# Nanobody substitutions against a bacterial DNA polymerase beta domain-containing protein

Target, a region of a bacterial DNA polymerase beta domain-containing protein: MKTFNEIKKRLSEQKPILLKKYKVNRLGIFGSYVRGDQHQSSDLDVLIDYEDAPSLITLIELEYYLSEIVGVKVDLVTNKGIKPQLKDSIIKEVVYV

Starting nanobody (the binder), numbered sequentially like the target: QVQLQESGGGLVQAGGSLRLSCAASGRTSSLTLVGWFRQAPGTEREFVAAIDWSDGGTYYADSVKGRFTISIDKAKNTVYLQMNSLKPEDTAVYYCAARVESDIYISFRYWGQGTQVTVSS

Structure prediction before any mutation:
């Protein structure tokens, strides 16, 4: 099982590609990996931000790309897709890369 | 809370056509996006097509654009994938998948059991 620090490092190394190819201007991790209660089957919760919304297909491709880079299944969430009732709890725990 | 059931798979010769169906049941009023993925042996599952449940907007992978058409019959809670000009590389298990209103995630949460499509040369 990959550690939070290993995942964070791998994602940080991809920031130029995320900005240039996927138009992602900020990326954060939240959920079980940040809280330290992940297990072998845990997905990695990733929050992204952008100025101009990527297409659905681009977002699906990005999710696969990130999963390949970090070696665990990534569950991608967009900042604009966060429901209002969840926003505070997610923003409080998110660790930006 | 949503169940998906695929049908319509089978064996077809190259150049032929098949229509896959995905019947949705359960809390279908919560559906936002329904689509198709496929997986051939030894490969990763790949996106094929999706349709927005509310406005009918469609999305296609480049590999199928122009050959496949996704459509919806809301009265029957059913999504169709019309596959024309089939090629041997289209051979795969095709999975119906769905997203619902409560999902904040990009990934599809609900999946069918899959239906085999085999295209012979």
């Amino acid at each position: 099982m990959k550690t939070f620090n290993e995942i964070k490092k791998r994602l940080s190394e991809q920031k130029p590609i995320l900005l240039k190819k996927y138009k992602v201007n900020r990326l954060g991790i939240f959920g079980s990996y940040v809280r330290g209660d992940q297990h072998q089957s845990s997905d990695l919760d990733v929050l992204i931000d952008y100025e101009d919304a990527p297409s659905l297909i681009t977002l699906i491709e990005l999710e696969y790309y990130l999963s390949e880079i970090v070696g665990v299944k990534v569950d991608l969430v967009t900042n604009k897709g966060i429901k209002p009732q969840l926003k505070d709890s997610i923003i409080k725990e998110v660790v930006y890369v | 809370q949503v169940q998906l059931q695929e049908s319509g798979g089978g064996l077809v010769q190259a150049g032929g056509s098949l229509r896959l169906s995905c019947a949705a049941s359960g809390r279908t009023s919560s559906l936002t996006l329904v689509g198709w993925f496929r997986q051939a042996p030894g490969t990763e599952r790949e996106f094929v097509a999706a349709i927005d449940w509310s406005d009918g907007g469609t999305y296609y992978a480049d590999s199928v654009k122009g050959r496949f058409t996704i459509s919806i019959d809301k009265a029957k809670n059913t999504v169709y994938l019309q596959m024309n000009s089939l090629k041997p590389e289209d051979t795969a298990v095709y999975y119906c998948a769905a997203r619902v209103e409560s999902d904040i995630y990009i990934s599809f949460r609900y999946w069918g059991q899959g239906t085999q499509v085999t295209v012979s040369s």

All structures and changes in binding described here were predicted, not measured.

## Trial 1: p.Ile104Phe, p.Ile106Glu and p.Ser107Asn

Together, p.Ile104Phe, p.Ile106Glu and p.Ser107Asn were predicted to strongly disfavor complex formation relative to the template (the best design so far, initially the starting nanobody). In the binder's CDR3, Ile104 had rested against target Val77, Lys83 and Leu86, and Ile106 against target Leu59, Leu76 and Thr78, with a backbone hydrogen bond to Leu76. Ser107 had made little contact. A carboxylate among leucines was plausibly costly, but the variant could not be placed reliably and no substitution could be singled out.

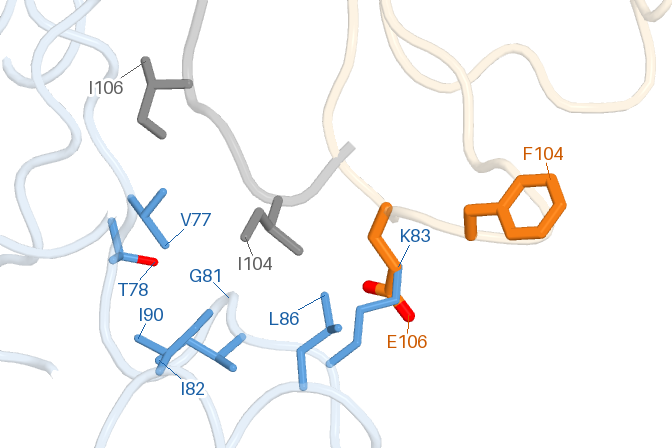
Binder p.Ile104Phe and p.Ile106Glu overlaid on the template's pose near target Val77, Thr78 and Leu86, with old side chains gray, new ones orange and target residues blue. Here and below, any dashes link polar atoms that lie close in one sampled model; a bond that most other predictions lack is treated as absent in the text.

## Trial 2: p.Leu33Glu, p.Tyr59Arg and p.Ile104Val

For the p.Leu33Glu, p.Tyr59Arg and p.Ile104Val variant, computed binding was far weaker than the template's. Binder Leu33 (CDR1) had touched target Leu56, and binder Tyr59 (CDR2) both Leu56 and Ile57. Charges beside this hydrophobic helix and a shorter residue 104 could each have contributed. No dependable binding geometry emerged, and the template was kept.

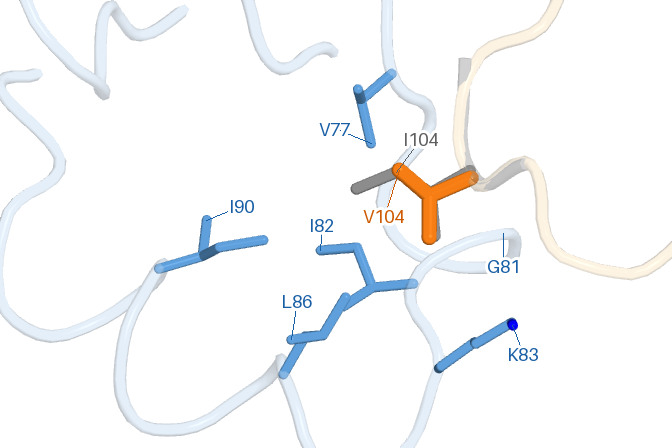
Binder p.Ile104Val near target Val77, Lys83 and Leu86.

## Trial 3: p.Tyr105Met

The binder bearing p.Tyr105Met was expected to adhere much less well than the template. Its CDR3 Tyr105 had lain against the target strand residues Asp45, Asp75 and Val77 and hydrogen-bonded to Asp45. Methionine has neither a ring nor a hydroxyl, which may explain why its orientation on the target was left unresolved.

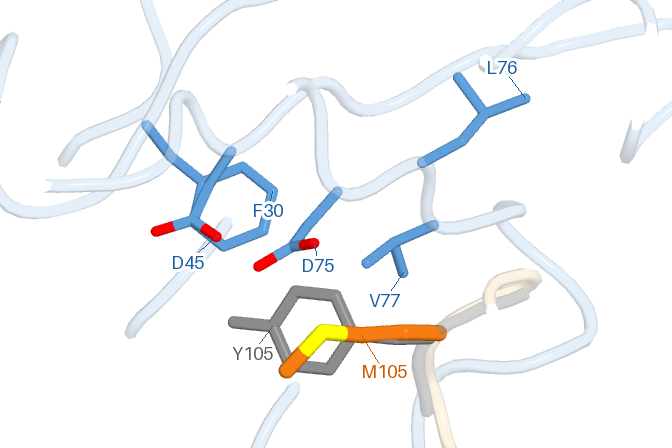
Binder p.Tyr105Met near target Asp45, Asp75 and Val77.

## Trial 4: p.Glu101Pro, p.Ile104Phe and p.Ser107Asn

Combining p.Glu101Pro, p.Ile104Phe and p.Ser107Asn likely disfavored complex formation, by a wide margin. Binder Glu101, in CDR3, had formed a backbone hydrogen bond with target Lys83. Proline restricts the backbone and phenylalanine might have crowded the site of Ile104, but the modelled complex was too uncertain to distinguish these explanations.

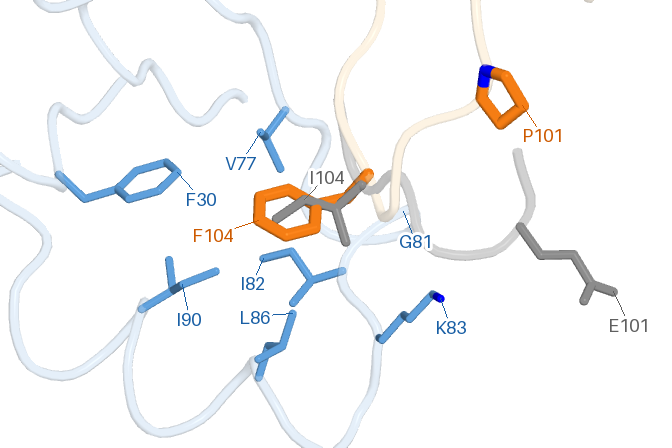
Binder p.Ile104Phe and p.Glu101Pro with target Val77, Lys83 and Leu86.

## Trial 5: p.Glu101Arg

Assessed alone, p.Glu101Arg gave predicted binding on par with the template's. Binder Arg101 kept the hydrogen bond to target Lys83. Because this bond used the binder's backbone, side-chain charge apparently mattered little. The template retained glutamate.

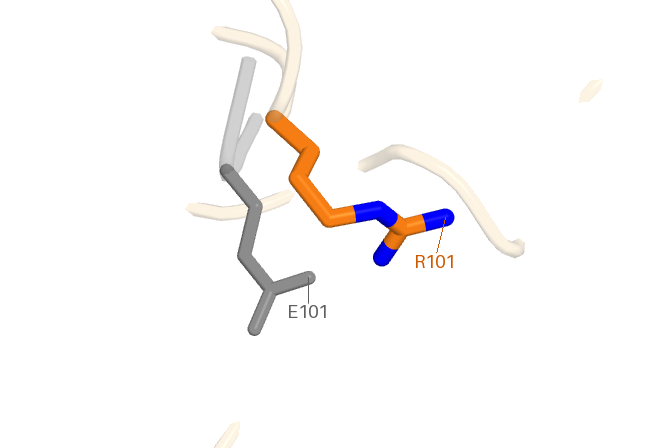
Binder p.Glu101Arg, with no target residue near enough to be drawn.

## Trial 6: p.Ile104Val

With p.Ile104Val, the binder was modelled as holding the target far less well than the template did, and it had no reliable placement. Valine is only a methylene smaller than isoleucine, so the fit against target Val77, Lys83 and Leu86 appeared exacting. This substitution alone could have accounted for the result of trial 2.

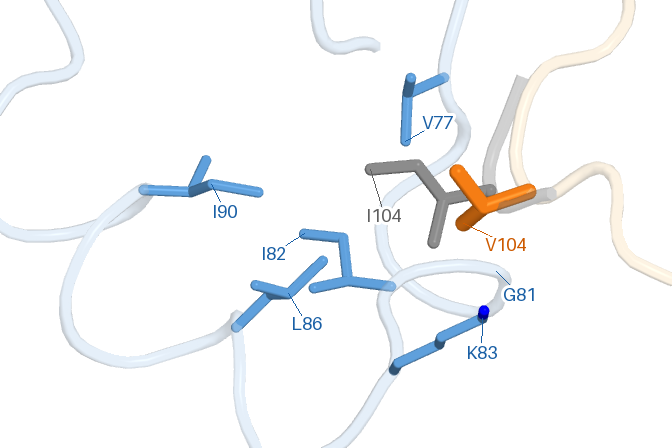
Binder p.Ile104Val beside target Val77, Ile82 and Leu86.

## Trial 7: p.Tyr59Gly, p.Tyr105Asn and p.Ile106Leu

The set p.Tyr59Gly, p.Tyr105Asn and p.Ile106Leu was predicted to disfavor complex formation. It removed the binder rings facing target Leu56 and Ile57 and target Asp45, Asp75 and Val77, and reshaped the side chain beside target Leu59. Lost packing was a reasonable explanation, although the new contacts could not be established. The template stood.

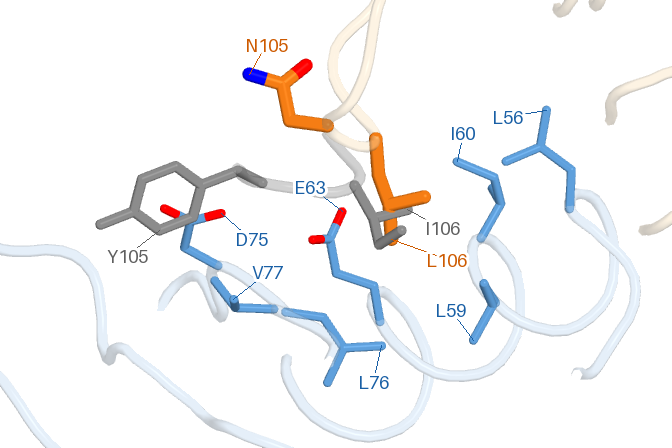
Binder p.Ile106Leu and p.Tyr105Asn near target Leu59, Asp75, Leu76 and Val77.

## Trial 8: p.Ile104Leu

The p.Ile104Leu variant had weaker computed binding than the template. Leucine matches isoleucine in size and hydrophobicity but branches farther from the backbone, and no trustworthy arrangement against target Val77, Lys83 and Leu86 was found. Taken with the valine result, this suggested that both length and branching mattered at binder position 104.

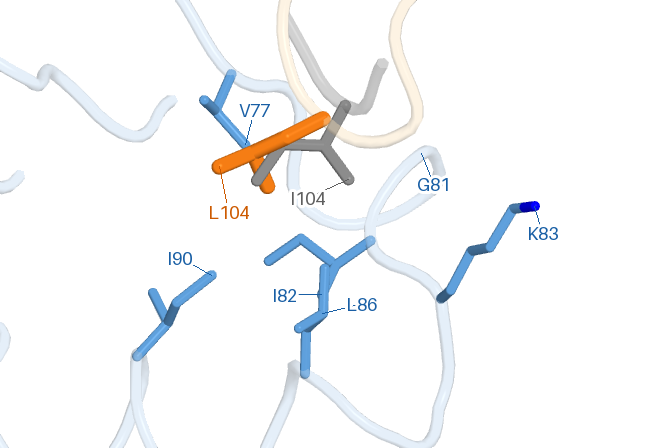
Binder p.Ile104Leu near target Val77, Lys83 and Leu86.

## Trial 9: p.Ser102Ala and p.Tyr105Leu

The binder carrying p.Ser102Ala and p.Tyr105Leu was expected to attach far less well than the template. In CDR3, Ser102 had only grazed target Lys83, whereas Tyr105 had supplied packing and the hydrogen bond to target Asp45. Losing the tyrosine was the likelier cause, though the substitutions were not separated and the complex remained ill-defined.

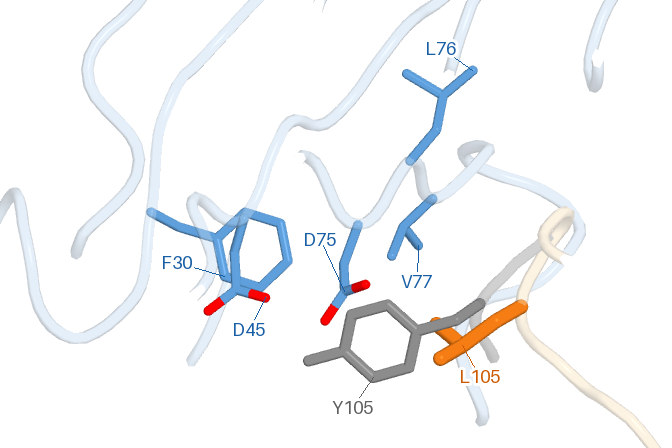
Binder p.Tyr105Leu near target Asp45, Asp75 and Val77.

## Trial 10: p.Tyr105Glu

In the prediction, p.Tyr105Glu strongly disfavored complex formation, and no credible binding mode remained. A glutamate here could have been repelled by target Asp45 and Asp75. Since uncharged methionine had also fared badly, the loss of the binder's ring and hydroxyl was the more general explanation.

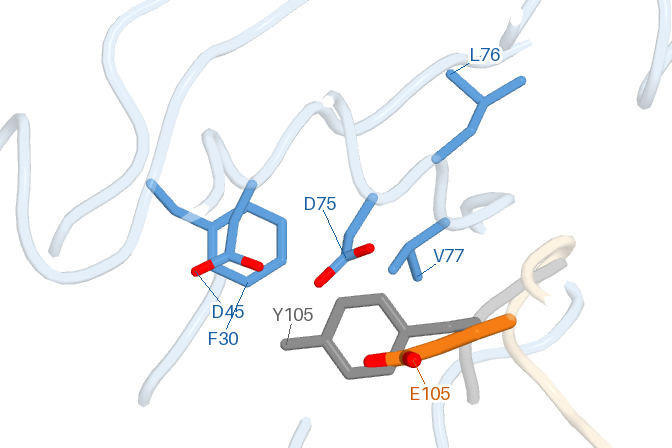
Binder p.Tyr105Glu with target Asp45, Asp75 and Val77.

## Trial 11: p.Ser107Lys

For the p.Ser107Lys variant, predicted binding was stronger than the template's. Binder Ser107 had scarcely reached target Glu63, Lys73 and Asp75. The longer, positively charged lysine lay against Asp75 and formed a salt bridge with it, apparently outweighing the nearby like charge of Lys73. This variant became the template.

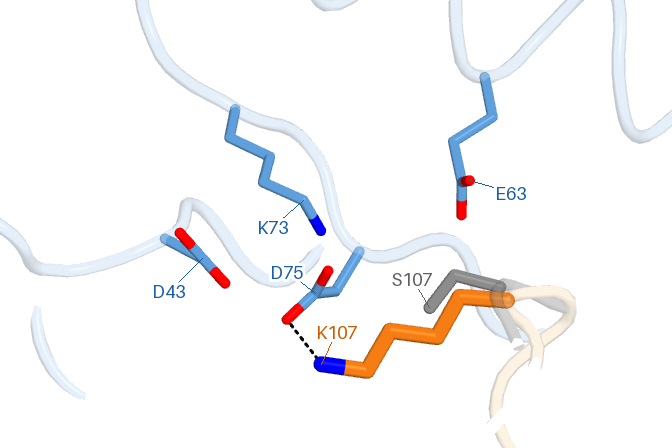
Binder p.Ser107Lys among target Asp43, Glu63, Lys73 and Asp75.

## Trial 12: p.Leu33Ile

The binder bearing p.Leu33Ile was computed to hold the target better than the template, and the substitution was carried forward. Both the old and the new CDR1 side chain touched target Leu56, so the contacts did not explain the gain.

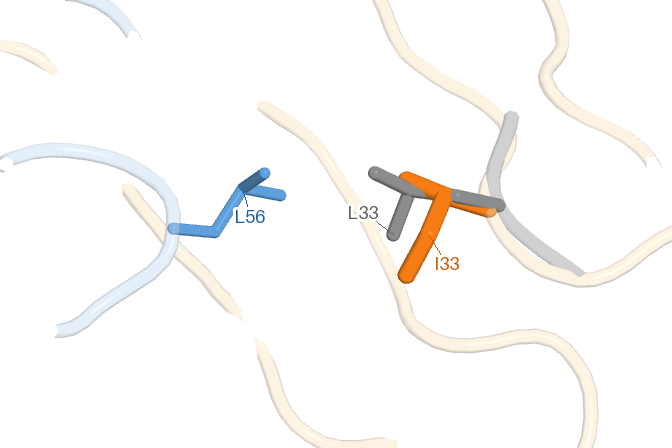
Binder p.Leu33Ile beside target Leu56.

## Trial 13: p.Glu101Arg

On the updated template, p.Glu101Arg likely left complex formation unaffected. The binder's backbone hydrogen bond to target Lys83 again survived the charge reversal, as in trial 5. The substitution was not adopted.

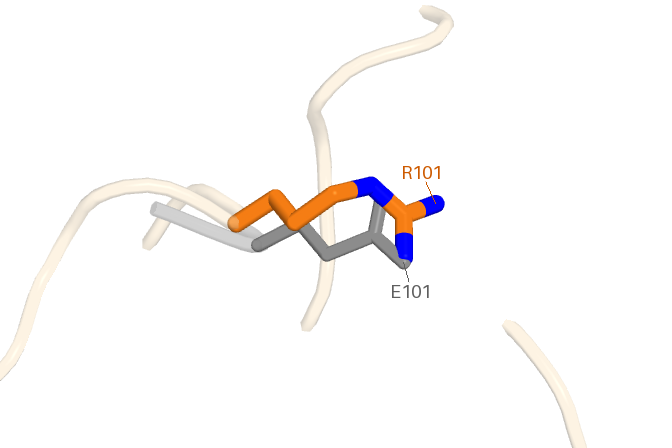
Binder p.Glu101Arg, without any target residue close enough to appear.

## Trial 14: p.Ile33Asn

The modelled binding of the p.Ile33Asn variant was comparable to the template's. Binder Asn33 still touched target Leu56 despite its polar amide, suggesting that this contact did not require a hydrophobic side chain. Isoleucine stayed in the template.

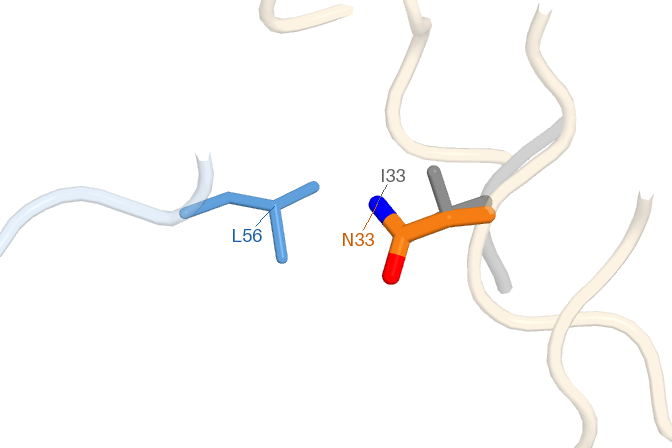
Binder p.Ile33Asn beside target Leu56.

## Trial 15: p.Asp103Gln

With p.Asp103Gln, the binder was expected to adhere about as well as the template. Either side chain at this CDR3 position only brushed target Lys83, consistent with a peripheral role. Binder Ile104 gained a contact with target Ile82 without evident benefit, and the template was unchanged.

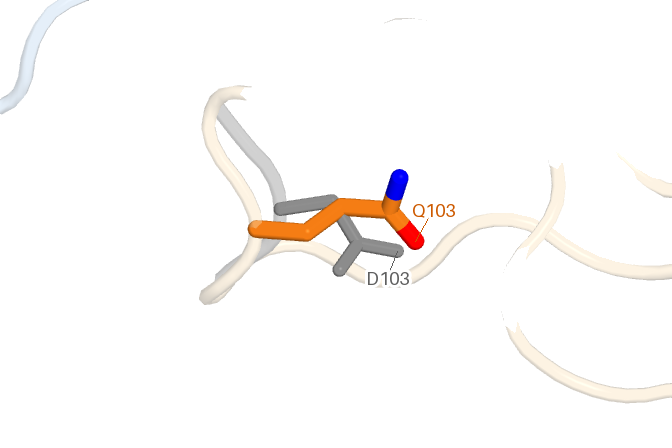
Binder p.Asp103Gln, with no target residue within drawing range.

## Trial 16: p.Ile33Asn, p.Gly57Thr and p.Ile106Val

Jointly, p.Ile33Asn, p.Gly57Thr and p.Ile106Val were predicted to favor complex formation, and all entered the template. Binder residue 33 still met target Leu56, while binder residue 57, in CDR2, made no persistent contact as glycine or threonine. Val106 preserved the isoleucine's contacts at that stage, with target Leu59, Ile60 and Leu76, including the backbone hydrogen bond to Leu76. Valine is hydrophobic and beta-branched like isoleucine, which may explain its tolerance beside a strand. Asn33 alone had been neutral, but the source of the gain could not be read from the contacts.

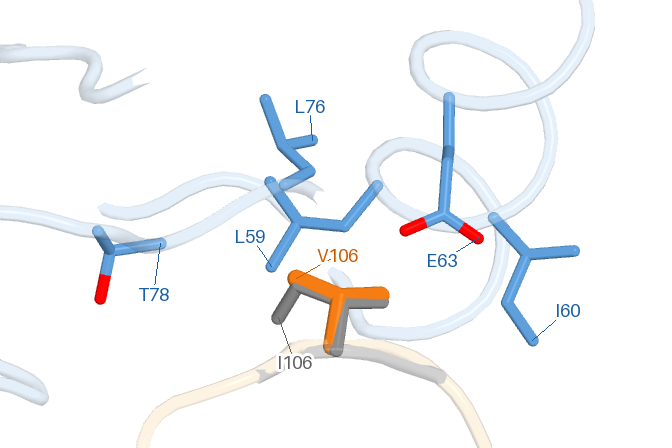
Binder p.Ile106Val near target Leu59, Ile60, Leu76 and Thr78.

## Trial 17: p.Ser102Asp and p.Asp103Ser

The variant with p.Ser102Asp and p.Asp103Ser showed stronger computed binding than the template, and replaced it. The exchange moved a negative charge along CDR3, yet both positions remained only marginally in touch with target Lys83, and position 103 no longer grazed target Gly81. Elsewhere, binder Tyr59 gained contact with target Ile57, binder Arg99 with target Leu56, and binder Phe108 with target Ile60. Binder Val106 lost contact with Ile60, and Tyr105 ceased to lie against target Asp45 while keeping their hydrogen bond. The loop may have settled differently against the helix, though neither substitution could be credited alone.

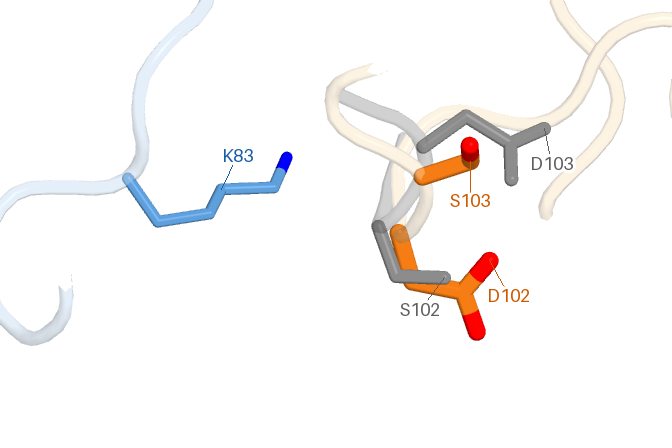
Binder p.Asp103Ser and p.Ser102Asp near target Lys83.

## The resulting design

The best design overall came from trial 17: QVQLQESGGGLVQAGGSLRLSCAASGRTSSLTNVGWFRQAPGTEREFVAAIDWSDGTTYYADSVKGRFTISIDKAKNTVYLQMNSLKPEDTAVYYCAARVEDSIYVKFRYWGQGTQVTVSS

It differed from the start by p.Leu33Asn, p.Gly57Thr, p.Ser102Asp, p.Asp103Ser, p.Ile106Val and p.Ser107Lys. Its predicted binding was far stronger, and its interface was modelled with confidence.

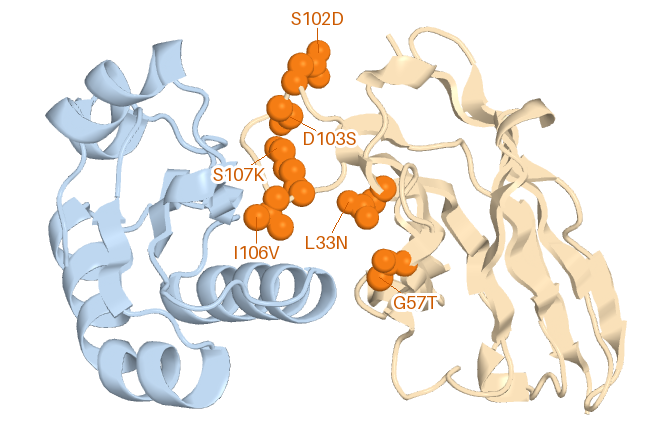
The whole final complex, with the target pale blue, the binder pale orange and side chains differing from the start as orange spheres.

## What the predictions favored against this target

The predictions favored an interface centered on binder positions 104 to 107. These carried isoleucine at 104 against target Val77 and Lys83, tyrosine at 105 hydrogen-bonded to target Asp45, valine or isoleucine at 106 with its backbone bonded to target Leu76, and lysine at 107 paired with target Asp75.

The target's hydrophobic helix face (Leu56, Ile57 and Ile60) was covered by the binder's framework Phe47 together with Tyr59, Phe108, Arg99 and residue 33, where isoleucine or asparagine served. Binder position 101 contributed through its backbone and accepted glutamate or arginine, while aspartate at 102 and serine at 103 were favored as a pair.

The clearest changes to avoid were replacements of binder Ile104, even by close relatives, and the loss of Tyr105. Charged residues at binder positions 33, 59 and 106, glycine at 59 and proline at 101 also warranted caution, although they were tested only in combinations predicted to weaken binding.